# Mutations in an antibody Fv against a Physella acuta protein

The target was lipoxygenase homology domain-containing protein 1-like isoform X1 from Physella acuta.

Target sequence: MSYVTVFGLLCLAVSIQTELTTKTPYIITVKTGTKFAAGTDATVFMKLNGLKGTTSKVVIEDKNATYFEMNCADHFIIMDDDVGQITSIEIGHDNSGIGPGWFLDNVEVAQVIGVYDNITEVPSLIKTRFDLQEWIPKDEKSKKLVKIITATSTETKPI

Starting Fv, numbered sequentially along each chain: VH: QVQLVQSGAEVKKPGSSVKVSCKTSGGSFLLSFINWVRQAPGQGPEWMGRVLPVLDDTNYAQKFQGRITITADKSTSTAYMELSSLTSEDTAIYYCARASPHRKRDALDYWGQGTLVTVSS VL: QSVLTQPPSASGTPGQRVTISCSGSSSNIGSSYVNWYQHLPGTAPKLLMSSNDKRPSGVPARFSGSKSGTSASLAISGLRSEDEADYYCASADIETDSLVFGGGTKLTVL

Modelled complex:
Amino acid sequence: MSYVTVFGLLCLAVSIQTELTTKTPYIITVKTGTKFAAGTDATVFMKLNGLKGTTSKVVIEDKNATYFEMNCADHFIIMDDDVGQITSIEIGHDNSGIGPGWFLDNVEVAQVIGVYDNITEVPSLIKTRFDLQEWIPKDEKSKKLVKIITATSTETKPI
Amino acid sequence: QVQLVQSGAEVKKPGSSVKVSCKTSGGSFLLSFINWVRQAPGQGPEWMGRVLPVLDDTNYAQKFQGRITITADKSTSTAYMELSSLTSEDTAIYYCARASPHRKRDALDYWGQGTLVTVSS
Amino acid sequence: QSVLTQPPSASGTPGQRVTISCSGSSSNIGSSYVNWYQHLPGTAPKLLMSSNDKRPSGVPARFSGSKSGTSASLAISGLRSEDEADYYCASADIETDSLVFGGGTKLTVL
């Protein structure tokens, strides 16, 4: 105890480590439907709402690549705080571009759950499905259009 | 430092199969696309397919549909590519290579050393 | 036959600027990023240029890339003997849901 008690600052210095946050990967698969002109040229954004909180807004914009084409699945990985099991998502577009309307079929979000510091546990994958099968239409009155989609199903699998 | 280490060279007879391994280290195996690319003598590289290990999500080039299988063993961070019904036209160096799945950009930022597969009778 | 078209060879003398072209279509280069790979004999291919014009860590500044329409170009300024290699362009193709490559350009330093 000779060194530590004189320097309660060492305890404060160790407490500085509490500023480190653990980011969790979210694997997001977005399926654009098969309706005529289903794709969108608009900037797409989303948020993931879970039992413990909500992710930061994810914005998909890239003038050098094409996303969200008819009948395509697009994969994205984001790193954010652990929000727990996802119960709903917010997804939409900013009504930009020439063809901003978007027929969204579904979104699937996969989360890695588990603790490897206990070697007897194997991490699990929670896959949460969000079916829409609707247009997120062009909105002539607003710059943004958002749908809130409640989870359709949840599946847990070991990794 | 990311590393991809492949299994050794193989000599195969026509009609048989080959399974090439690709062990990764120093990066996230689960969150990376593991791609397979081959190059036959005098030819350009040819993409064969890929897997995203965390989802077991695979995508194969149409040319190889029906005779290629790509798998991921998450416990060993090892991907495998199996090609069946081999012919002499399958003689090539087979590479595995990694890409981040953040966008439709599929830059193969790390490559294995290559595995020579020779198909001859 | 390769989906993307490159000249089969290129040459230059030390200090020269050399360009290597890559031609594709609206389904690949026109809709996706272009990446370039350098392949030195006896080694694995190396990512030389990503996202049309981004230089990975460790790649000399004398390498540059560009994309216009359905075509891309790799430029090497201040050519050096160690640049003698095969060079490949690559892109995603949204119609075939695949990666496509050029046939390669063998660069000779005279």

All structures and binding effects described here were computed predictions, not laboratory measurements.

## Step 1: VH Leu55 to Trp, Asp57 to Ser, Lys104 to Phe; VL Ser32 to Tyr

In CDR-H2, VH Leu55 lay against target Ile27 and VH Asp57 hydrogen-bonded to target His75. VH Lys104 in CDR-H3 engaged target Thr66, Tyr67 and Asp74, while VL Ser32 grazed target Asn64. The variant was predicted to bind much more weakly. It had no reliable pose, so the cause remained unclear.

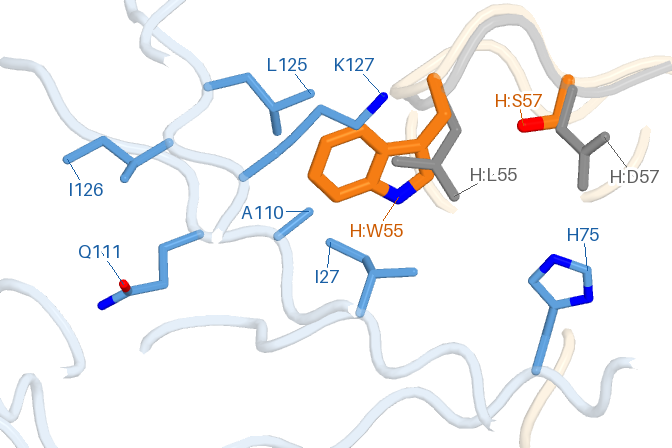
VH Leu55 to Trp and Asp57 to Ser, overlaid on the earlier pose near target Ile27 and His75, with old side chains gray, new ones orange and target residues blue. Each close-up shows one of several predicted models, with close polar atoms joined by dashes; the discussion ignores those that don't recur across predictions.

## Step 2: VH Val54 to Leu, Pro101 to Ser, His102 to Tyr

VH Val54 rested on target Ile27. In CDR-H3, VH Pro101 met target Ile77 and VH His102 brushed target His75 through Ile77. The combination was predicted to be strongly deleterious. No dependable placement emerged, although disturbed nonpolar packing may have contributed.

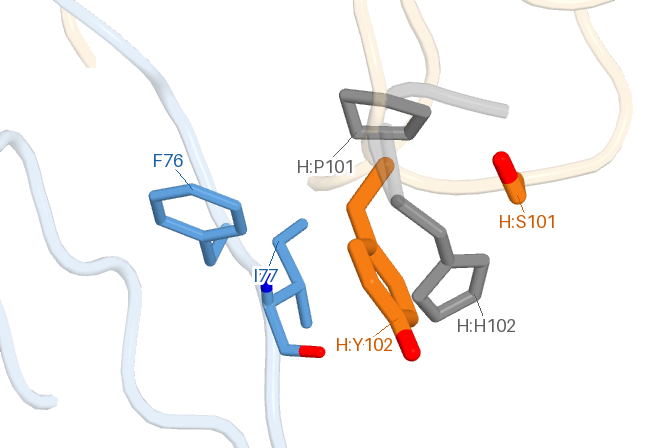
VH His102 to Tyr and Pro101 to Ser, overlaid on the earlier pose near target Phe76 and Ile77.

## Step 3: VH Leu31 to Tyr, His102 to Asn; VL Ser31 to Arg

VH Leu31 in CDR-H1 covered target Pro25, Ile27 and Ile77. VH His102 made only glancing contacts, and VL Ser31 in CDR-L1 shared a backbone hydrogen bond with target Thr66. This variant was predicted to bind more tightly and became the working design.

VH Tyr31 kept the leucine's partners and also reached target Val112. VH Asn102 and VL Arg31 touched the target lightly, and VH Leu30 loosened from target Ile159. Fuller coverage of the hydrophobic strand residues by the ring plausibly helped, but that mutation was not tested alone.

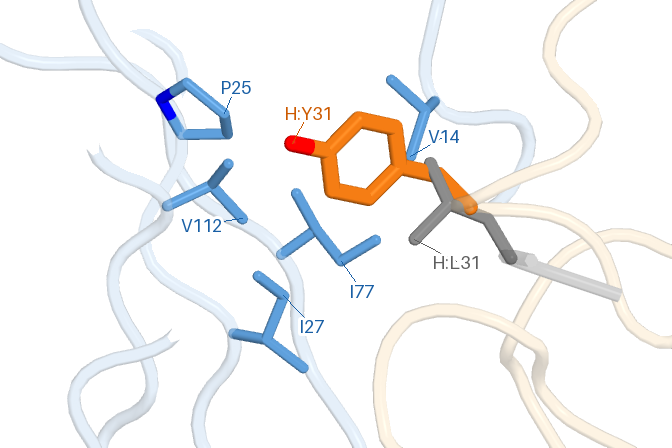
VH Leu31 to Tyr beside target Pro25, Ile27, Ile77 and Val112.

## Step 4: VH Tyr31 to Trp, Asp57 to Glu, Arg105 to Ser

VH Tyr31 occupied that hydrophobic patch, VH Asp57 bonded to target His75, and VH Arg105 in CDR-H3 skimmed target Asp62. The mutations were predicted to be severely damaging. The larger indole or longer acid may have fitted poorly, though the pose was too uncertain to tell.

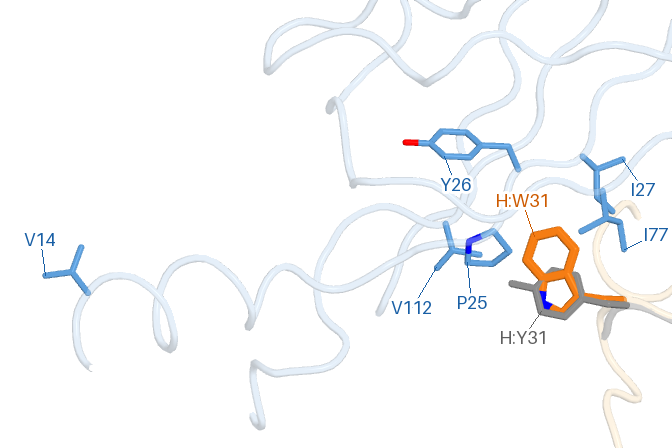
VH Tyr31 to Trp near target Pro25, Ile27, Ile77 and Val112.

## Step 5: VH Arg103 to His

VH Arg103 in CDR-H3 hydrogen-bonded to the backbone of target Ala73. Histidine was predicted to be beneficial and was carried forward. It only brushed target Ala73, Asp74 and His75, so its own contacts did not explain the gain.

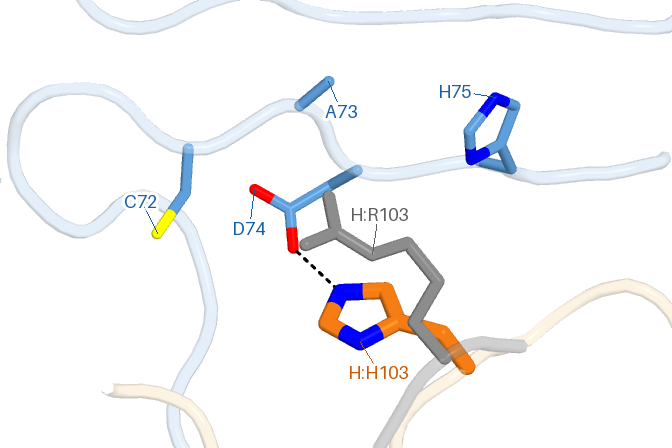
VH Arg103 to His beside target Ala73, Asp74 and His75.

## Step 6: VH Leu30 to Tyr, Tyr31 to Leu, Leu55 to Val, Arg105 to Phe

VH Leu30 grazed target Ile159, VH Tyr31 and Leu55 shared target Ile27, and VH Arg105 now formed a salt bridge with target Asp62. Binding was predicted to be far weaker than for the working design. No trustworthy pose resulted; reduced hydrophobic coverage and the lost charge were possible causes.

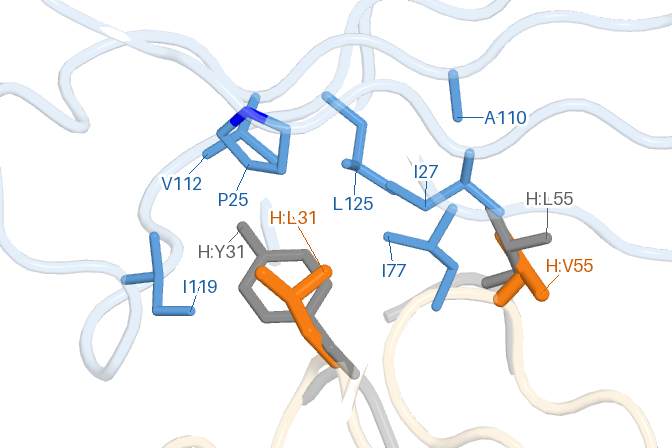
VH Tyr31 to Leu and Leu55 to Val near target Pro25, Ile27, Ile77 and Val112.

## Step 7: VL Thr96 to Ile

VL Thr96 in CDR-L3 had no consistent target contact. Isoleucine was predicted to be highly deleterious. The Fv could no longer be placed reliably, a result the contacts did not explain.

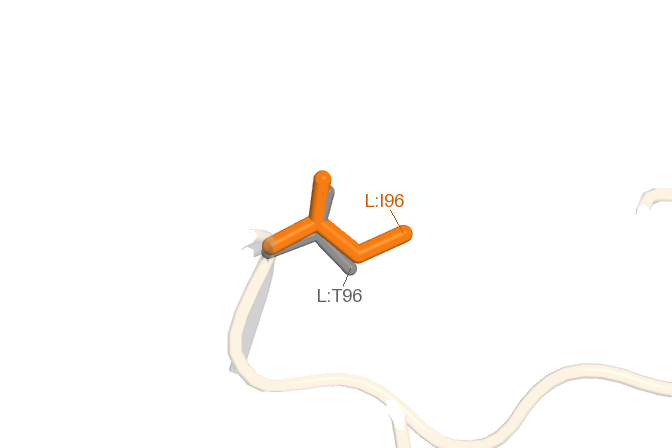
VL Thr96 to Ile, overlaid on the earlier pose, with no target residue close enough to draw.

## Step 8: VH Tyr31 to Trp, Asp57 to Ile, Lys104 to Thr

VH Tyr31 covered the hydrophobic patch, VH Asp57 bonded to target His75, and VH Lys104 paired with target Asp74. The variant was predicted to bind far more weakly, and its pose was unresolved. An isoleucine side chain cannot hydrogen-bond to histidine, which may have been part of the cost.

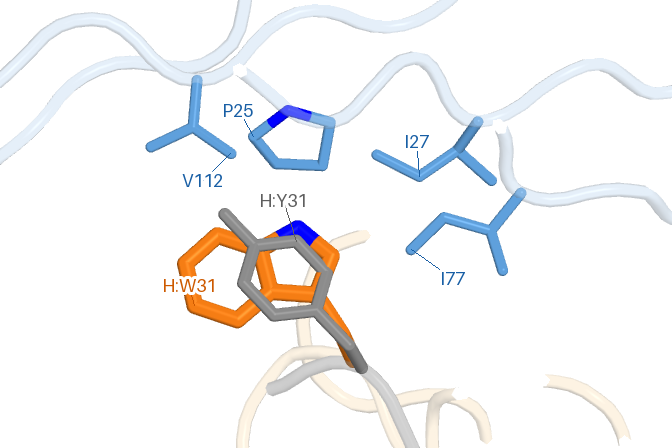
VH Tyr31 to Trp, overlaid on the earlier pose near target Pro25, Ile27, Ile77 and Val112.

## Step 9: VH Tyr31 to Ile, Phe33 to Ile, Leu52 to Val

In CDR-H1, VH Tyr31 sat on the patch and VH Phe33 leaned against target His75, while VH Leu52 in CDR-H2 grazed target Ile27. The set was predicted to be very damaging and gave no convincing pose. Smaller, branched side chains perhaps could not replace two flat rings.

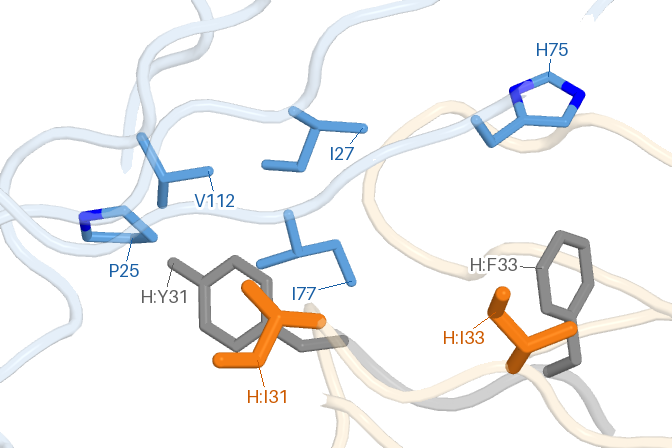
VH Tyr31 to Ile and Phe33 to Ile near target Ile27, His75 and Ile77.

## Step 10: VH Leu55 to Arg, Pro101 to Thr, Lys104 to Asn

VH Leu55 contacted target Ile27, VH Pro101 met target Ile77, and VH Lys104 lay along target Ala65 through Tyr67. This variant was predicted to bind more weakly. The pose changed, leaving VH Thr101 and Asn104 without steady partners and VH Arg55 near the like-charged target Lys31. Arginine probably suited the original nonpolar site poorly.

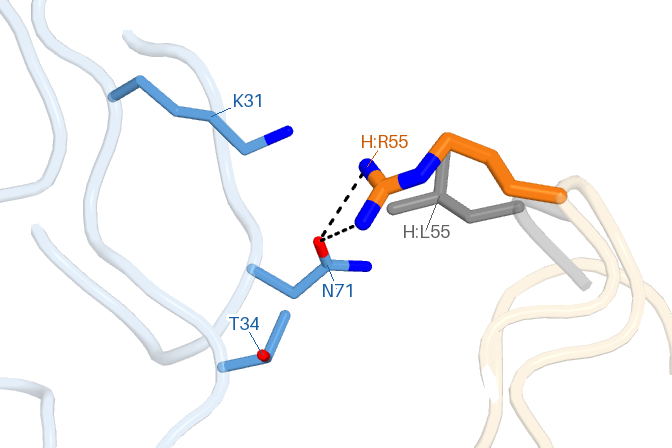
VH Leu55 to Arg near target Lys31, Thr34 and Asn71, with the old binder overlaid on the new pose.

## Step 11: VH Tyr31 to Asn, Val54 to Ile, Pro101 to Thr, His103 to Gly

VH Tyr31, Val54 and Pro101 together covered target Ile27 and Ile77, and VH His103 skimmed target Ala73 through His75. The predicted effect was strongly deleterious. In an altered pose, VH Asn31 grazed target Asn71, VH Gly103 grazed target Glu69, and the other two made no lasting contact. Losing nonpolar surface may have released the patch.

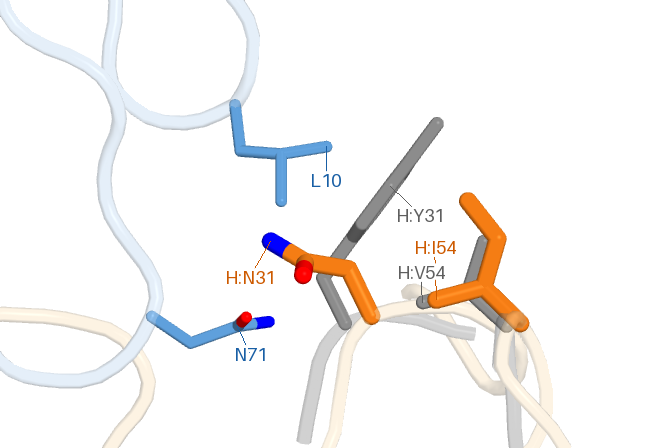
VH Tyr31 to Asn and Val54 to Ile with target Leu10 and Asn71, the old binder overlaid on the new pose.

## Step 12: VH Leu55 to Phe, Pro101 to Val; VL Tyr33 to Phe

VH Leu55 and Pro101 touched target Ile27 and Ile77, respectively. VL Tyr33 in CDR-L1 hydrogen-bonded to target Asp62 and lay against target Asn64 and Ala65. Much weaker binding was predicted, with no settled pose. The missing hydroxyl or added CDR-H2 bulk could have contributed.

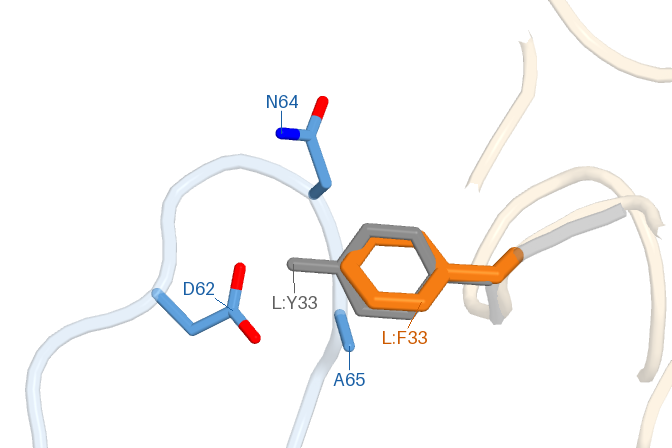
VL Tyr33 to Phe, overlaid on the earlier pose near target Asp62, Asn64 and Ala65.

## Step 13: VH Leu30 to Val

VH Leu30 in CDR-H1 made marginal contact with target Ile159. Valine was predicted to be severely damaging. It met target Tyr116, while VH Lys104 lost its packing against target Ala65 and Thr66 and its hydrogen bond to the latter's backbone. This suggested that a change at the edge had spread across the interface.

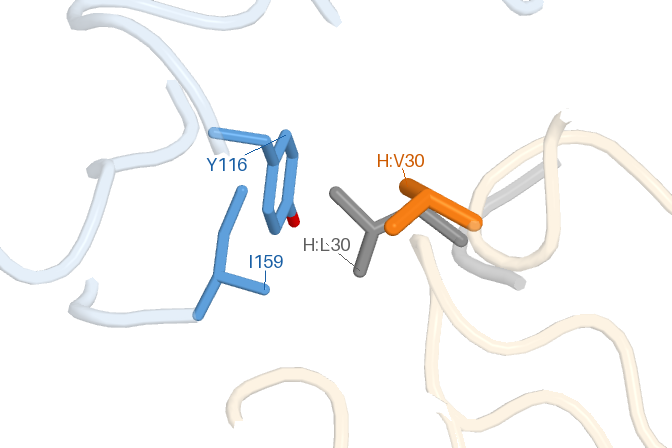
VH Leu30 to Val with target Tyr116 and Ile159.

## Step 14: VH Ser32 to Tyr, Phe33 to Tyr, Pro101 to Ile, Lys104 to Asp

VH Ser32 had no steady partner, VH Phe33 rested on target His75, and VH Pro101 on target Ile77. VH Lys104 engaged target Ala65 through Tyr67 and Asp74. The combination was predicted to be advantageous and became the working design.

VH Tyr33 added a hydrogen bond to target His75, against which VH Leu52 and Asp57 now also packed. VH Ile101 spanned target Phe76 and Ile77, while VH Tyr32 and Asp104 lacked stable contacts. VH Arg105 left target Asp62 for target Thr66, Tyr67 and Asp74, apparently taking over the lysine's role. Closer packing on the strand plausibly outweighed the VL contacts lost at target Ala65 and Thr66, though no single mutation could be credited.

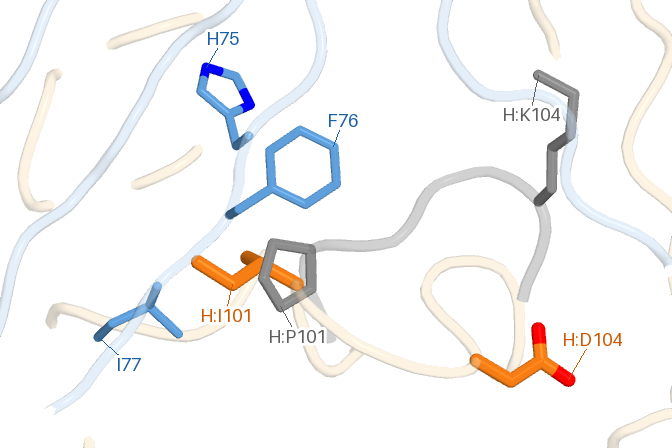
VH Lys104 to Asp and Pro101 to Ile with target His75, Phe76 and Ile77, the old binder overlaid on the new pose.

## The resulting design and what the predictions favored

The best design combined steps 3, 5 and 14. It was predicted to bind much more tightly than the start, with moderate confidence in the modelled interface.

Final sequence: VH: QVQLVQSGAEVKKPGSSVKVSCKTSGGSFLYYYINWVRQAPGQGPEWMGRVLPVLDDTNYAQKFQGRITITADKSTSTAYMELSSLTSEDTAIYYCARASINHDRDALDYWGQGTLVTVSS VL: QSVLTQPPSASGTPGQRVTISCSGSSSNIGRSYVNWYQHLPGTAPKLLMSSNDKRPSGVPARFSGSKSGTSASLAISGLRSEDEADYYCASADIETDSLVFGGGTKLTVL

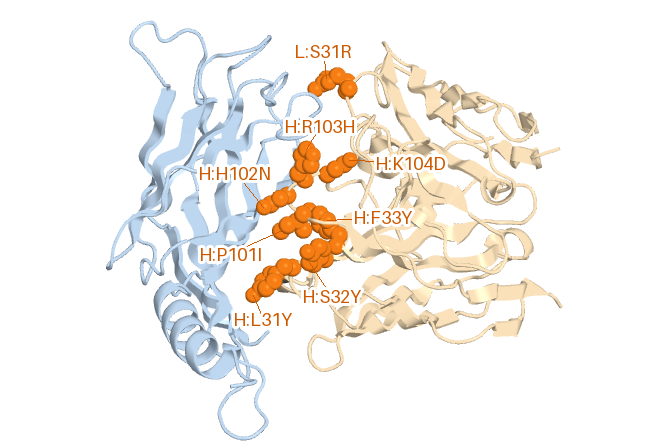
The final complex, with the target pale blue, the binder pale orange and side chains that differ from the start as orange spheres.

The predictions favored hydrophobic coverage of target Pro25, Ile27, Phe76, Ile77 and Val112, supplied by the ring of VH Tyr31 and the aliphatic VH Val54, Leu55 and Ile101. Target His75 suited hydrogen-bonding partners, VH Tyr33 and Asp57, while VH Asn102 bonded to target Tyr67 and Ile77. Positive side chains met the nearby acids, VH Arg105 at target Asp74 and VL Arg31 at target Glu69. VH His103 was the only gain demonstrated alone.

The clearest mutations to avoid were VH Leu30 to Val and VL Thr96 to Ile, each predicted to be very damaging by itself. Every variant replacing VH Tyr31, Val54, Leu55 or Asp57 also fared worse, though always alongside other mutations, so the predictions tentatively favored preserving their size and chemistry.